# Side-chain swaps in a nanobody against a YCII-related protein

The target, a YCII-related domain-containing protein from Pleosporomycetidae (possibly one domain of it): MASTSAAPLQEWLVIVPDHSGVLHKRLAARPKHLEGLKADRDDMWLWGGAMLEEPIKEGDTNPPKMAGSACLIGAKTREEVVEKLKNDVYVKEGVWNLDEVKIIPFKSALRKAL

The starting nanobody (VHH): EVQLVESGGGLVQPGRSLTLSCAASGFTVSTVLMGWYRQAPGKQRELVAAILKDYPVEIDSVRGRFTISRDNAKNSIYLQMNSLRPEDTALYYCARIDPYGPDFEAGNYWGQGTQVTVSS

The site centers on a helical stretch of the target from H24 to K38, where nonpolar L27, A28, A29, P31 and L34 lie among charged residues. Target K92 and E93, on another helix, and a loop around P63 and P64 border it. The binder meets this surface with all three complementarity-determining regions (CDRs) and part of its framework.

All structures and binding effects described here are computed, not measured. Numbering is sequential along each chain and follows no antibody scheme. Each variant is compared with the baseline, the best design up to that point.

## CDR2 and CDR3 along the central helix

The first swap is L52Y in CDR2, where leucine rests against target H24, L27 and A28. It is predicted to be damaging, and the starting design remains the baseline. The variant cannot be placed reliably on the target, so there are no contacts to explain the loss.

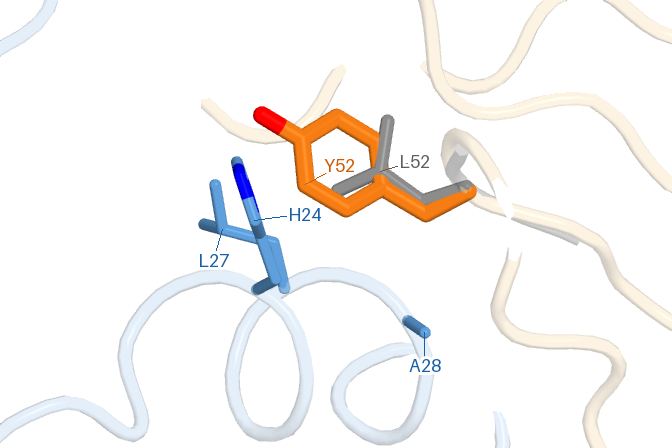
L52Y laid onto the earlier design's pose, with the old side chain gray, the new one orange, and target H24, L27 and A28 blue. Each close-up shows one of several predicted models, with close polar atoms joined by dashes; the text counts only contacts that most of the models share.

E58Y replaces a CDR2 glutamate whose backbone hydrogen-bonds to target K32. Predicted binding is improved, and E58Y is carried forward. Tyrosine makes the same backbone bond, so the contacts do not account for the gain. Trading a charge for an aromatic ring may influence how the loop settles.

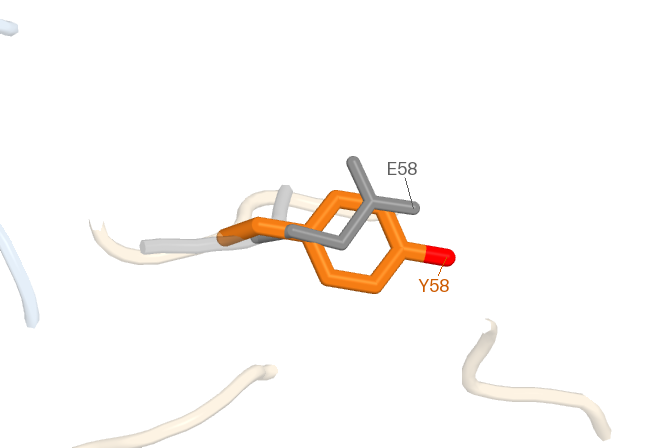
Close-up of E58Y, with no target residue near enough to be drawn.

In CDR3, P99Q removes a proline that lies against target L27 and hydrogen-bonds through its backbone to R30. The swap is computed to be unfavorable. Glutamine only grazes target L27, R30, P63 and M66, while binder Y100 gains contact with target T61 and N62, including a hydrogen bond to the T61 backbone. Proline's rigid ring may help hold CDR3 in a suitable shape.

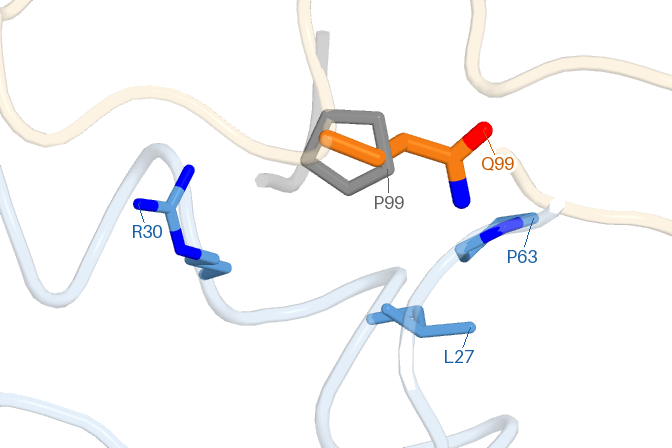
P99Q beside target L27, R30 and P63.

L52Y is now made with Y58 present, again replacing the leucine against target H24, L27 and A28. Here it is predicted to strengthen binding, and it joins the baseline. Tyrosine covers the same residues, binder V57 gains contact with target E93, and binder Y100 loses contact with target P63. Since the same swap fares differently with E58, its value appears to depend on the rest of CDR2, perhaps through how the loop seats the larger ring.

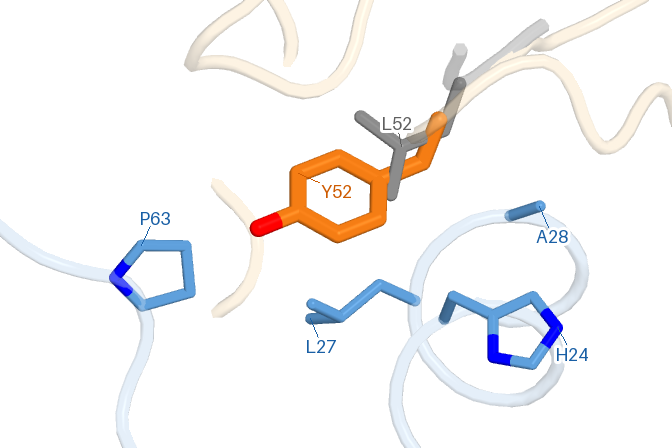
L52Y with target H24, L27, A28 and P63.

## The alanine patch, E93 and the bordering loop

T31N+V57N changes a CDR1 threonine with no lasting target contact and a CDR2 valine that sits against target A28, A29, K32 and E93. Predicted binding is reduced. N57 retains only A29 and E93. Binder Y55 moves its hydrogen bond from target E93 to H24, binder L33 leaves target L27, and binder A50 meets target P31. A polar amide may suit the alanine patch poorly, though this pair alone cannot separate the swaps.

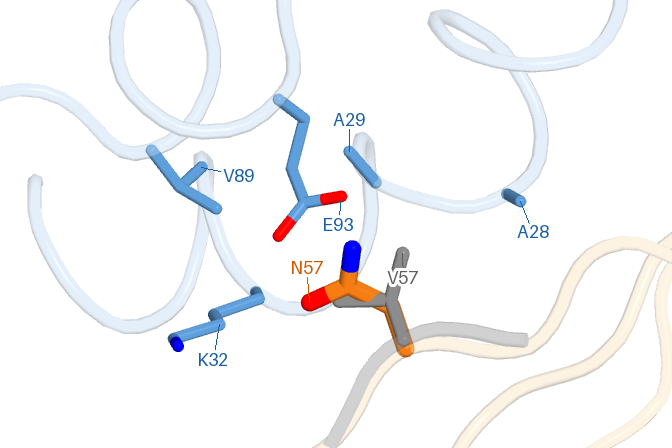
The V57N swap among target A28, A29, K32, V89 and E93.

Y55W+Y100R replaces two tyrosines. Y55 in CDR2 touches target H24, K25, A28 and E93 and hydrogen-bonds to E93; Y100 in CDR3 touches target I56 and P64, with a backbone bond to R30. The pair is predicted to weaken binding. W55 keeps the hydrogen bond but no longer packs against E93. R100 gives up I56 and R30, touches target T61 and P64, and bonds to the backbone of target D60 and N62. The new polar contacts may not repay the lost packing, but either swap could be responsible.

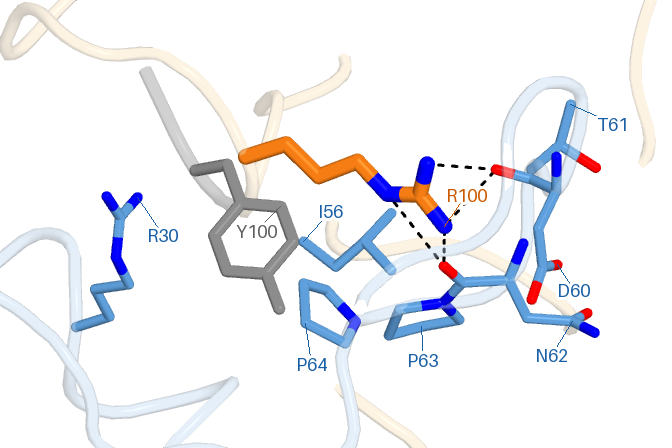
Y100R with target R30, I56, D60, T61, N62, P63 and P64.

V57R puts a long, positively charged side chain where valine meets target A28, A29, K32 and E93. It is predicted to be severely damaging. No dependable bound arrangement emerges. Although target E93 offers an opposite charge, arginine may be too large for the space and may be repelled by target K32.

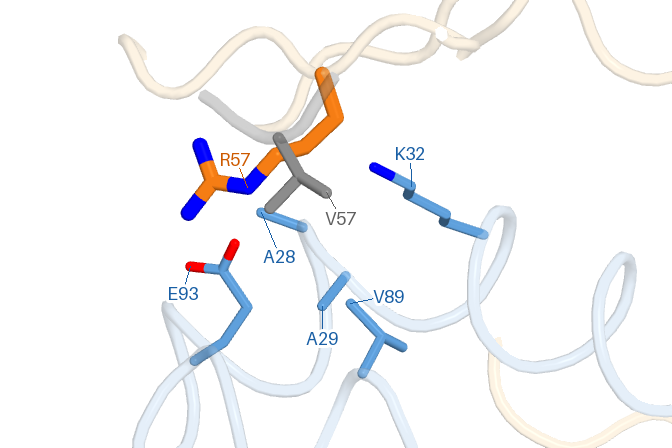
V57R with target A28, A29, K32, V89 and E93.

V57N alone alters the same valine and its contacts with the alanine patch, K32 and E93. The result is computed to be unfavorable. Asparagine keeps target A28 and A29 but loses K32 and E93. Binder Y55 again trades its E93 bond for one to H24, and binder L33 again leaves target L27. This swap is therefore enough to cause a loss, probably because valine's compact, nonpolar shape helps position its neighbors.

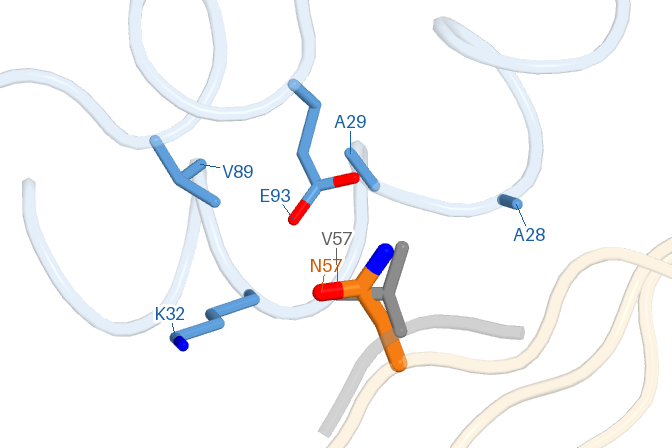
V57N alongside target A28, A29, K32, V89 and E93.

T31S+Y55W combines a swap at the noncontacting CDR1 threonine with one at the tyrosine spanning target H24, K25, A28 and E93. The variant is predicted to weaken binding. S31 makes no stable contact, and W55 again hydrogen-bonds to E93 without packing against it. Tryptophan is the likelier cause, since it alters the interface directly, but it is not tested alone.

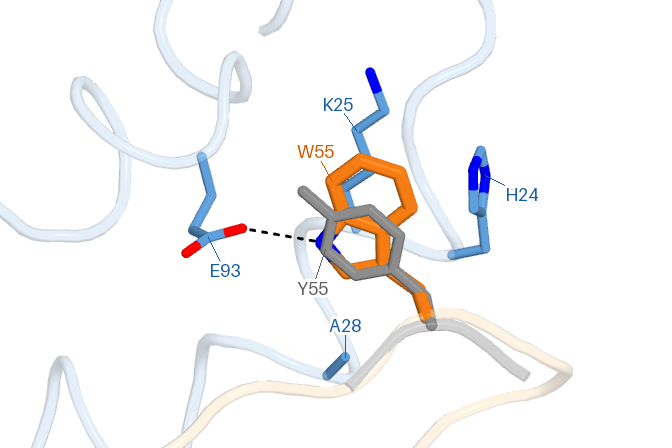
Y55W beside target H24, K25, A28 and E93.

T31N by itself replaces the threonine that has no steady partner on the target. Predicted binding is essentially unchanged, and the baseline keeps T31. Asparagine just brushes target P63. This supports V57N as the source of the loss in T31N+V57N.

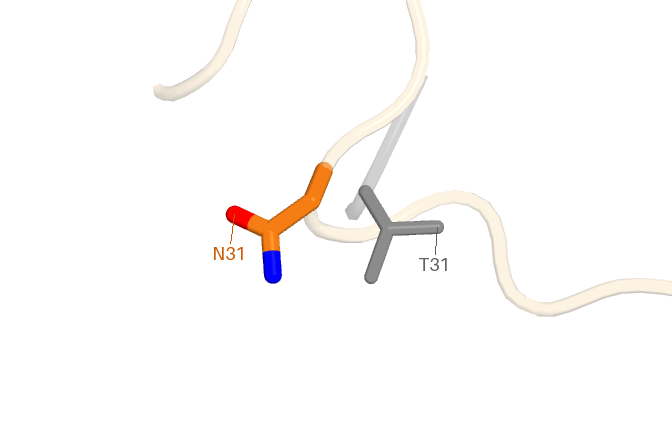
Close-up of T31N, with no target residue close enough to show.

## Around target R30, P31 and K32

Y58D+G101D changes two residues that bond through their backbones, Y58 to target K32 and CDR3's G101 to target R30. Predicted binding is sharply reduced. The complex cannot be modelled with confidence, so the cause is uncertain. Aspartate may restrict a backbone shape that glycine allows, or undo the benefit of tyrosine at 58. Adding acids near basic target residues evidently does not guarantee useful salt bridges.

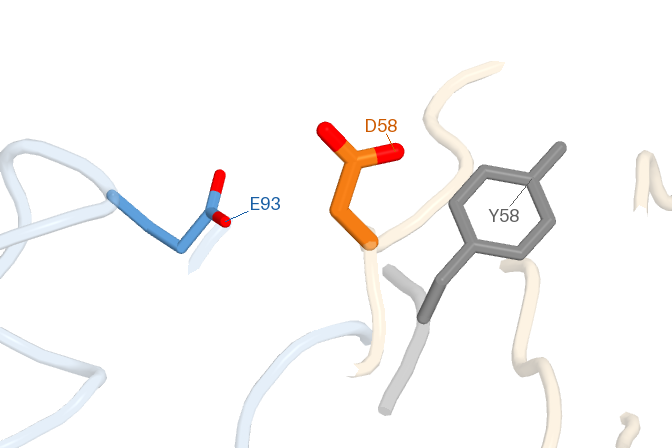
Y58D laid onto the earlier design's pose, with target E93.

F104Y adds a hydroxyl to the CDR3 ring that lies on target L34 and K38. The swap is predicted to be tolerated, with no clear gain, and is not kept. Tyrosine holds the same partners, while binder Y100 gains packing against target N62 and a hydrogen bond to its backbone. The shared aromatic ring probably does the work at 104.

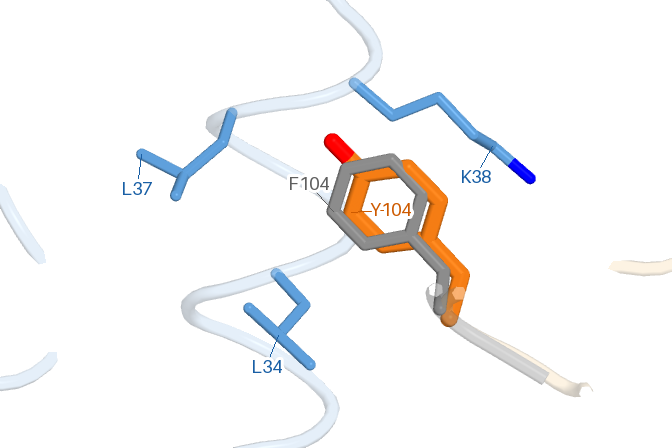
F104Y with target L34, L37 and K38.

V57Q+P99Y replaces the valine on target A28, A29, K32 and E93 and the proline whose backbone bonds to target R30. Together they are computed to be unfavorable. Q57 hydrogen-bonds to E93 but loses K32, and binder Y55 loses its own E93 bond and its contact with target K25. Y99 lies against target L27, P63 and P64, while binder D98 picks up a backbone bond to R30. Glutamine may compete with Y55, and CDR3 may miss its proline; the effects are not separated.

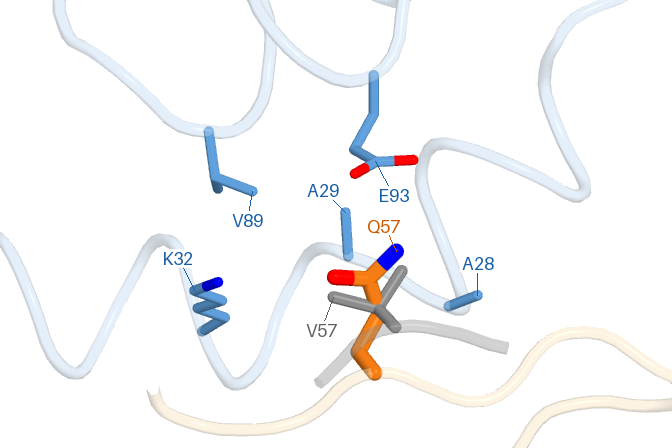
V57Q among target A28, A29, K32, V89 and E93.

In CDR1, L33I moves the branch point of a side chain touching target L27 and P31. Predicted binding stays about the same, so L33 remains. Isoleucine keeps L27 and loses P31, while binder P99 reaches target P64 and binder Y100 bonds to the backbone of target N62. These shifts may offset one another.

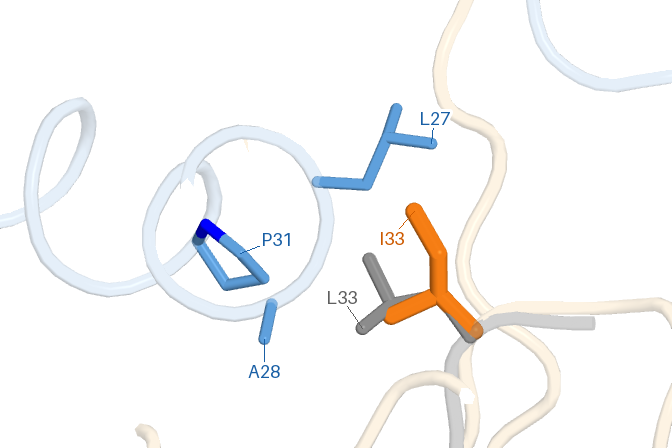
L33I beside target L27, A28 and P31.

## The H24 end of the helix and the neighboring loop

Y52I exchanges the ring on target H24, L27 and A28 for a branched aliphatic side chain. It is predicted to be damaging. Isoleucine touches the same residues, and binder Y100 regains target P63, so the contact partners alone do not explain the loss. With Y58 present, a broad ring may cover this patch more fully.

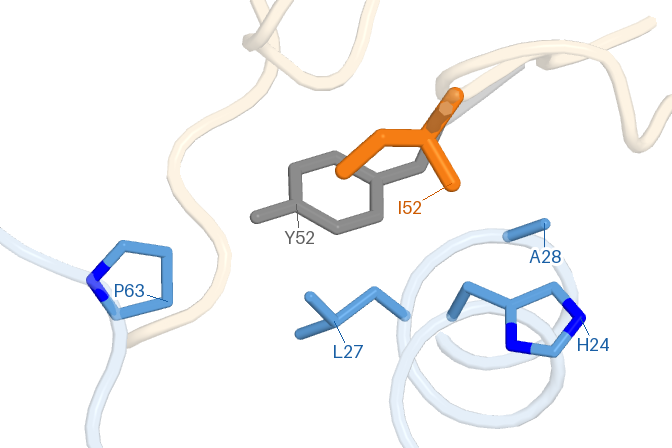
Y52I with target H24, L27, A28 and P63.

Y100Q replaces the tyrosine that touches target I56 and P64 and bonds through its backbone to R30. The swap is predicted to be tolerated, about level with the baseline, which keeps Y100. Glutamine retains only P64, and binder P99 gains target P63. The ring at 100 appears dispensable, consistent with its shifting partners from variant to variant.

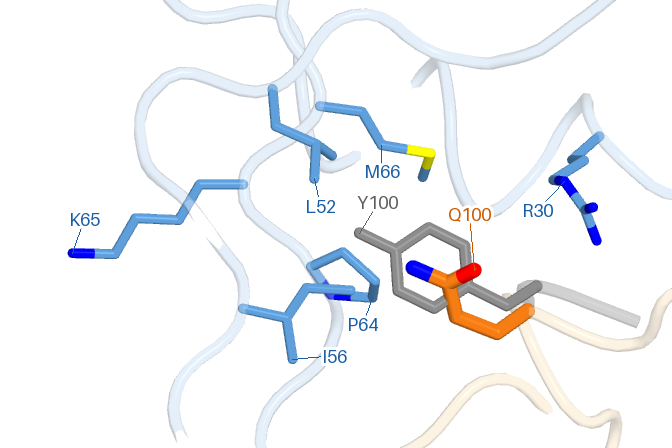
Y100Q with target R30, L52, I56, P64, K65 and M66.

Y52W+Y55A enlarges the ring on target H24, L27 and A28 and removes the nearby ring that spans target H24, K25, A28 and E93. The combination is computed to be strongly unfavorable. It yields no trustworthy placement on the target. Alanine cannot supply Y55's packing or side-chain hydrogen bond, and tryptophan may crowd the helix, but the share of each is unknown.

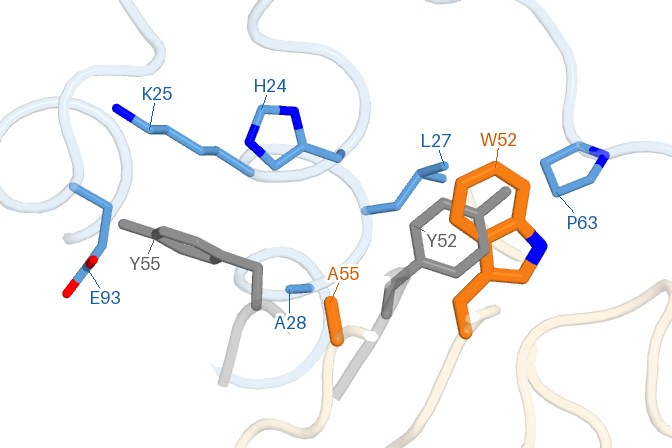
Y52W+Y55A with target H24, K25, L27, A28, P63 and E93.

Y52L+D98E changes the tyrosine on target H24, L27 and A28 to leucine and lengthens a CDR3 aspartate that only skims target R30. Predicted binding is reduced. Both new residues keep those contacts, but binder V57 loses target E93 while binder P99 regains target L27. Reversing the L52Y swap that helped alongside Y58 plausibly explains the loss, leaving the effect of D98E unclear.

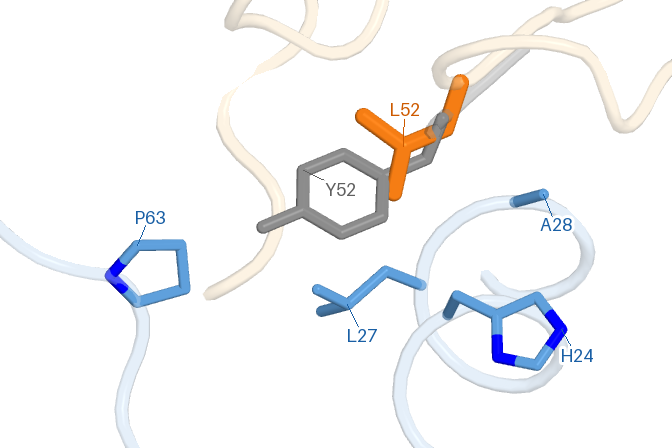
Y52L beside target H24, L27, A28 and P63.

V32A+D98A shortens a CDR1 valine with no steady target contact and the aspartate at the edge of target R30. The pair is predicted to be advantageous and becomes the baseline. Binder A32 still has no stable contact, A98 still skims R30, and binder P99 loses its backbone bond to R30. These contacts do not explain the gain. Smaller side chains might let the loops settle more easily, but neither swap can be credited alone.

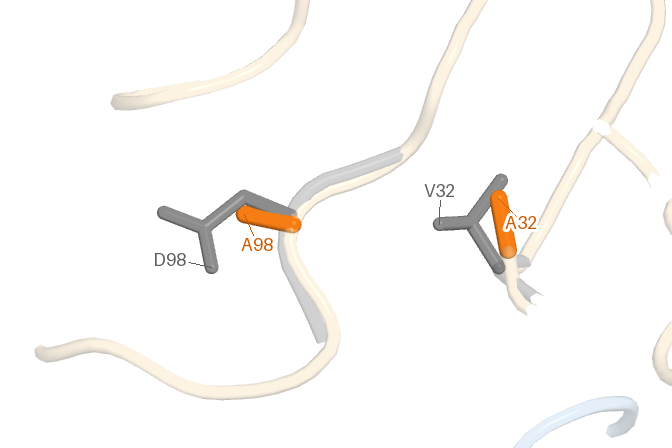
Close-up of V32A+D98A, with no target residue near enough to be drawn.

## The whole interface

The best design carries V32A+L52Y+E58Y+D98A. Its predicted binding is greatly improved over the start, and its interface is modelled with confidence.

Its sequence: EVQLVESGGGLVQPGRSLTLSCAASGFTVSTALMGWYRQAPGKQRELVAAIYKDYPVYIDSVRGRFTISRDNAKNSIYLQMNSLRPEDTALYYCARIAPYGPDFEAGNYWGQGTQVTVSS

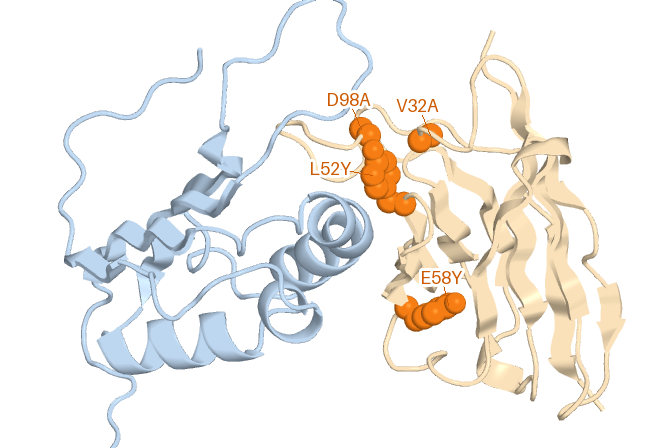
The whole final complex, with the target pale blue, the binder pale orange, and side chains that differ from the start as orange spheres.

The predictions favor a binder that covers the target's central helix with nonpolar and aromatic side chains, especially from CDR2. Tyrosine at binder 52 suits target H24, L27 and A28 when position 58 is also tyrosine. Binder Y55 adds packing and a hydrogen bond to target E93, and compact V57 fits over target A28 and A29.

Around this core, binder L33, L47 and I97 cover target P31, and binder D60 forms salt bridges with target K32 and K92. The backbones of binder Y58 and G101 bond to target K32 and R30, respectively. Binder 104 can be phenylalanine or tyrosine against target L34 and K38. Alanines at binder 32 and 98 are favored as a pair, while asparagine at 31, isoleucine at 33 and glutamine at 100 make little predicted difference.

The predictions disfavor polar or long, charged side chains at binder 57, glutamine in place of P99, and leucine or isoleucine at 52 once Y58 is present. Replacing Y55 or placing aspartate at 58 and 101 also looks risky, although that evidence comes only from combined swaps.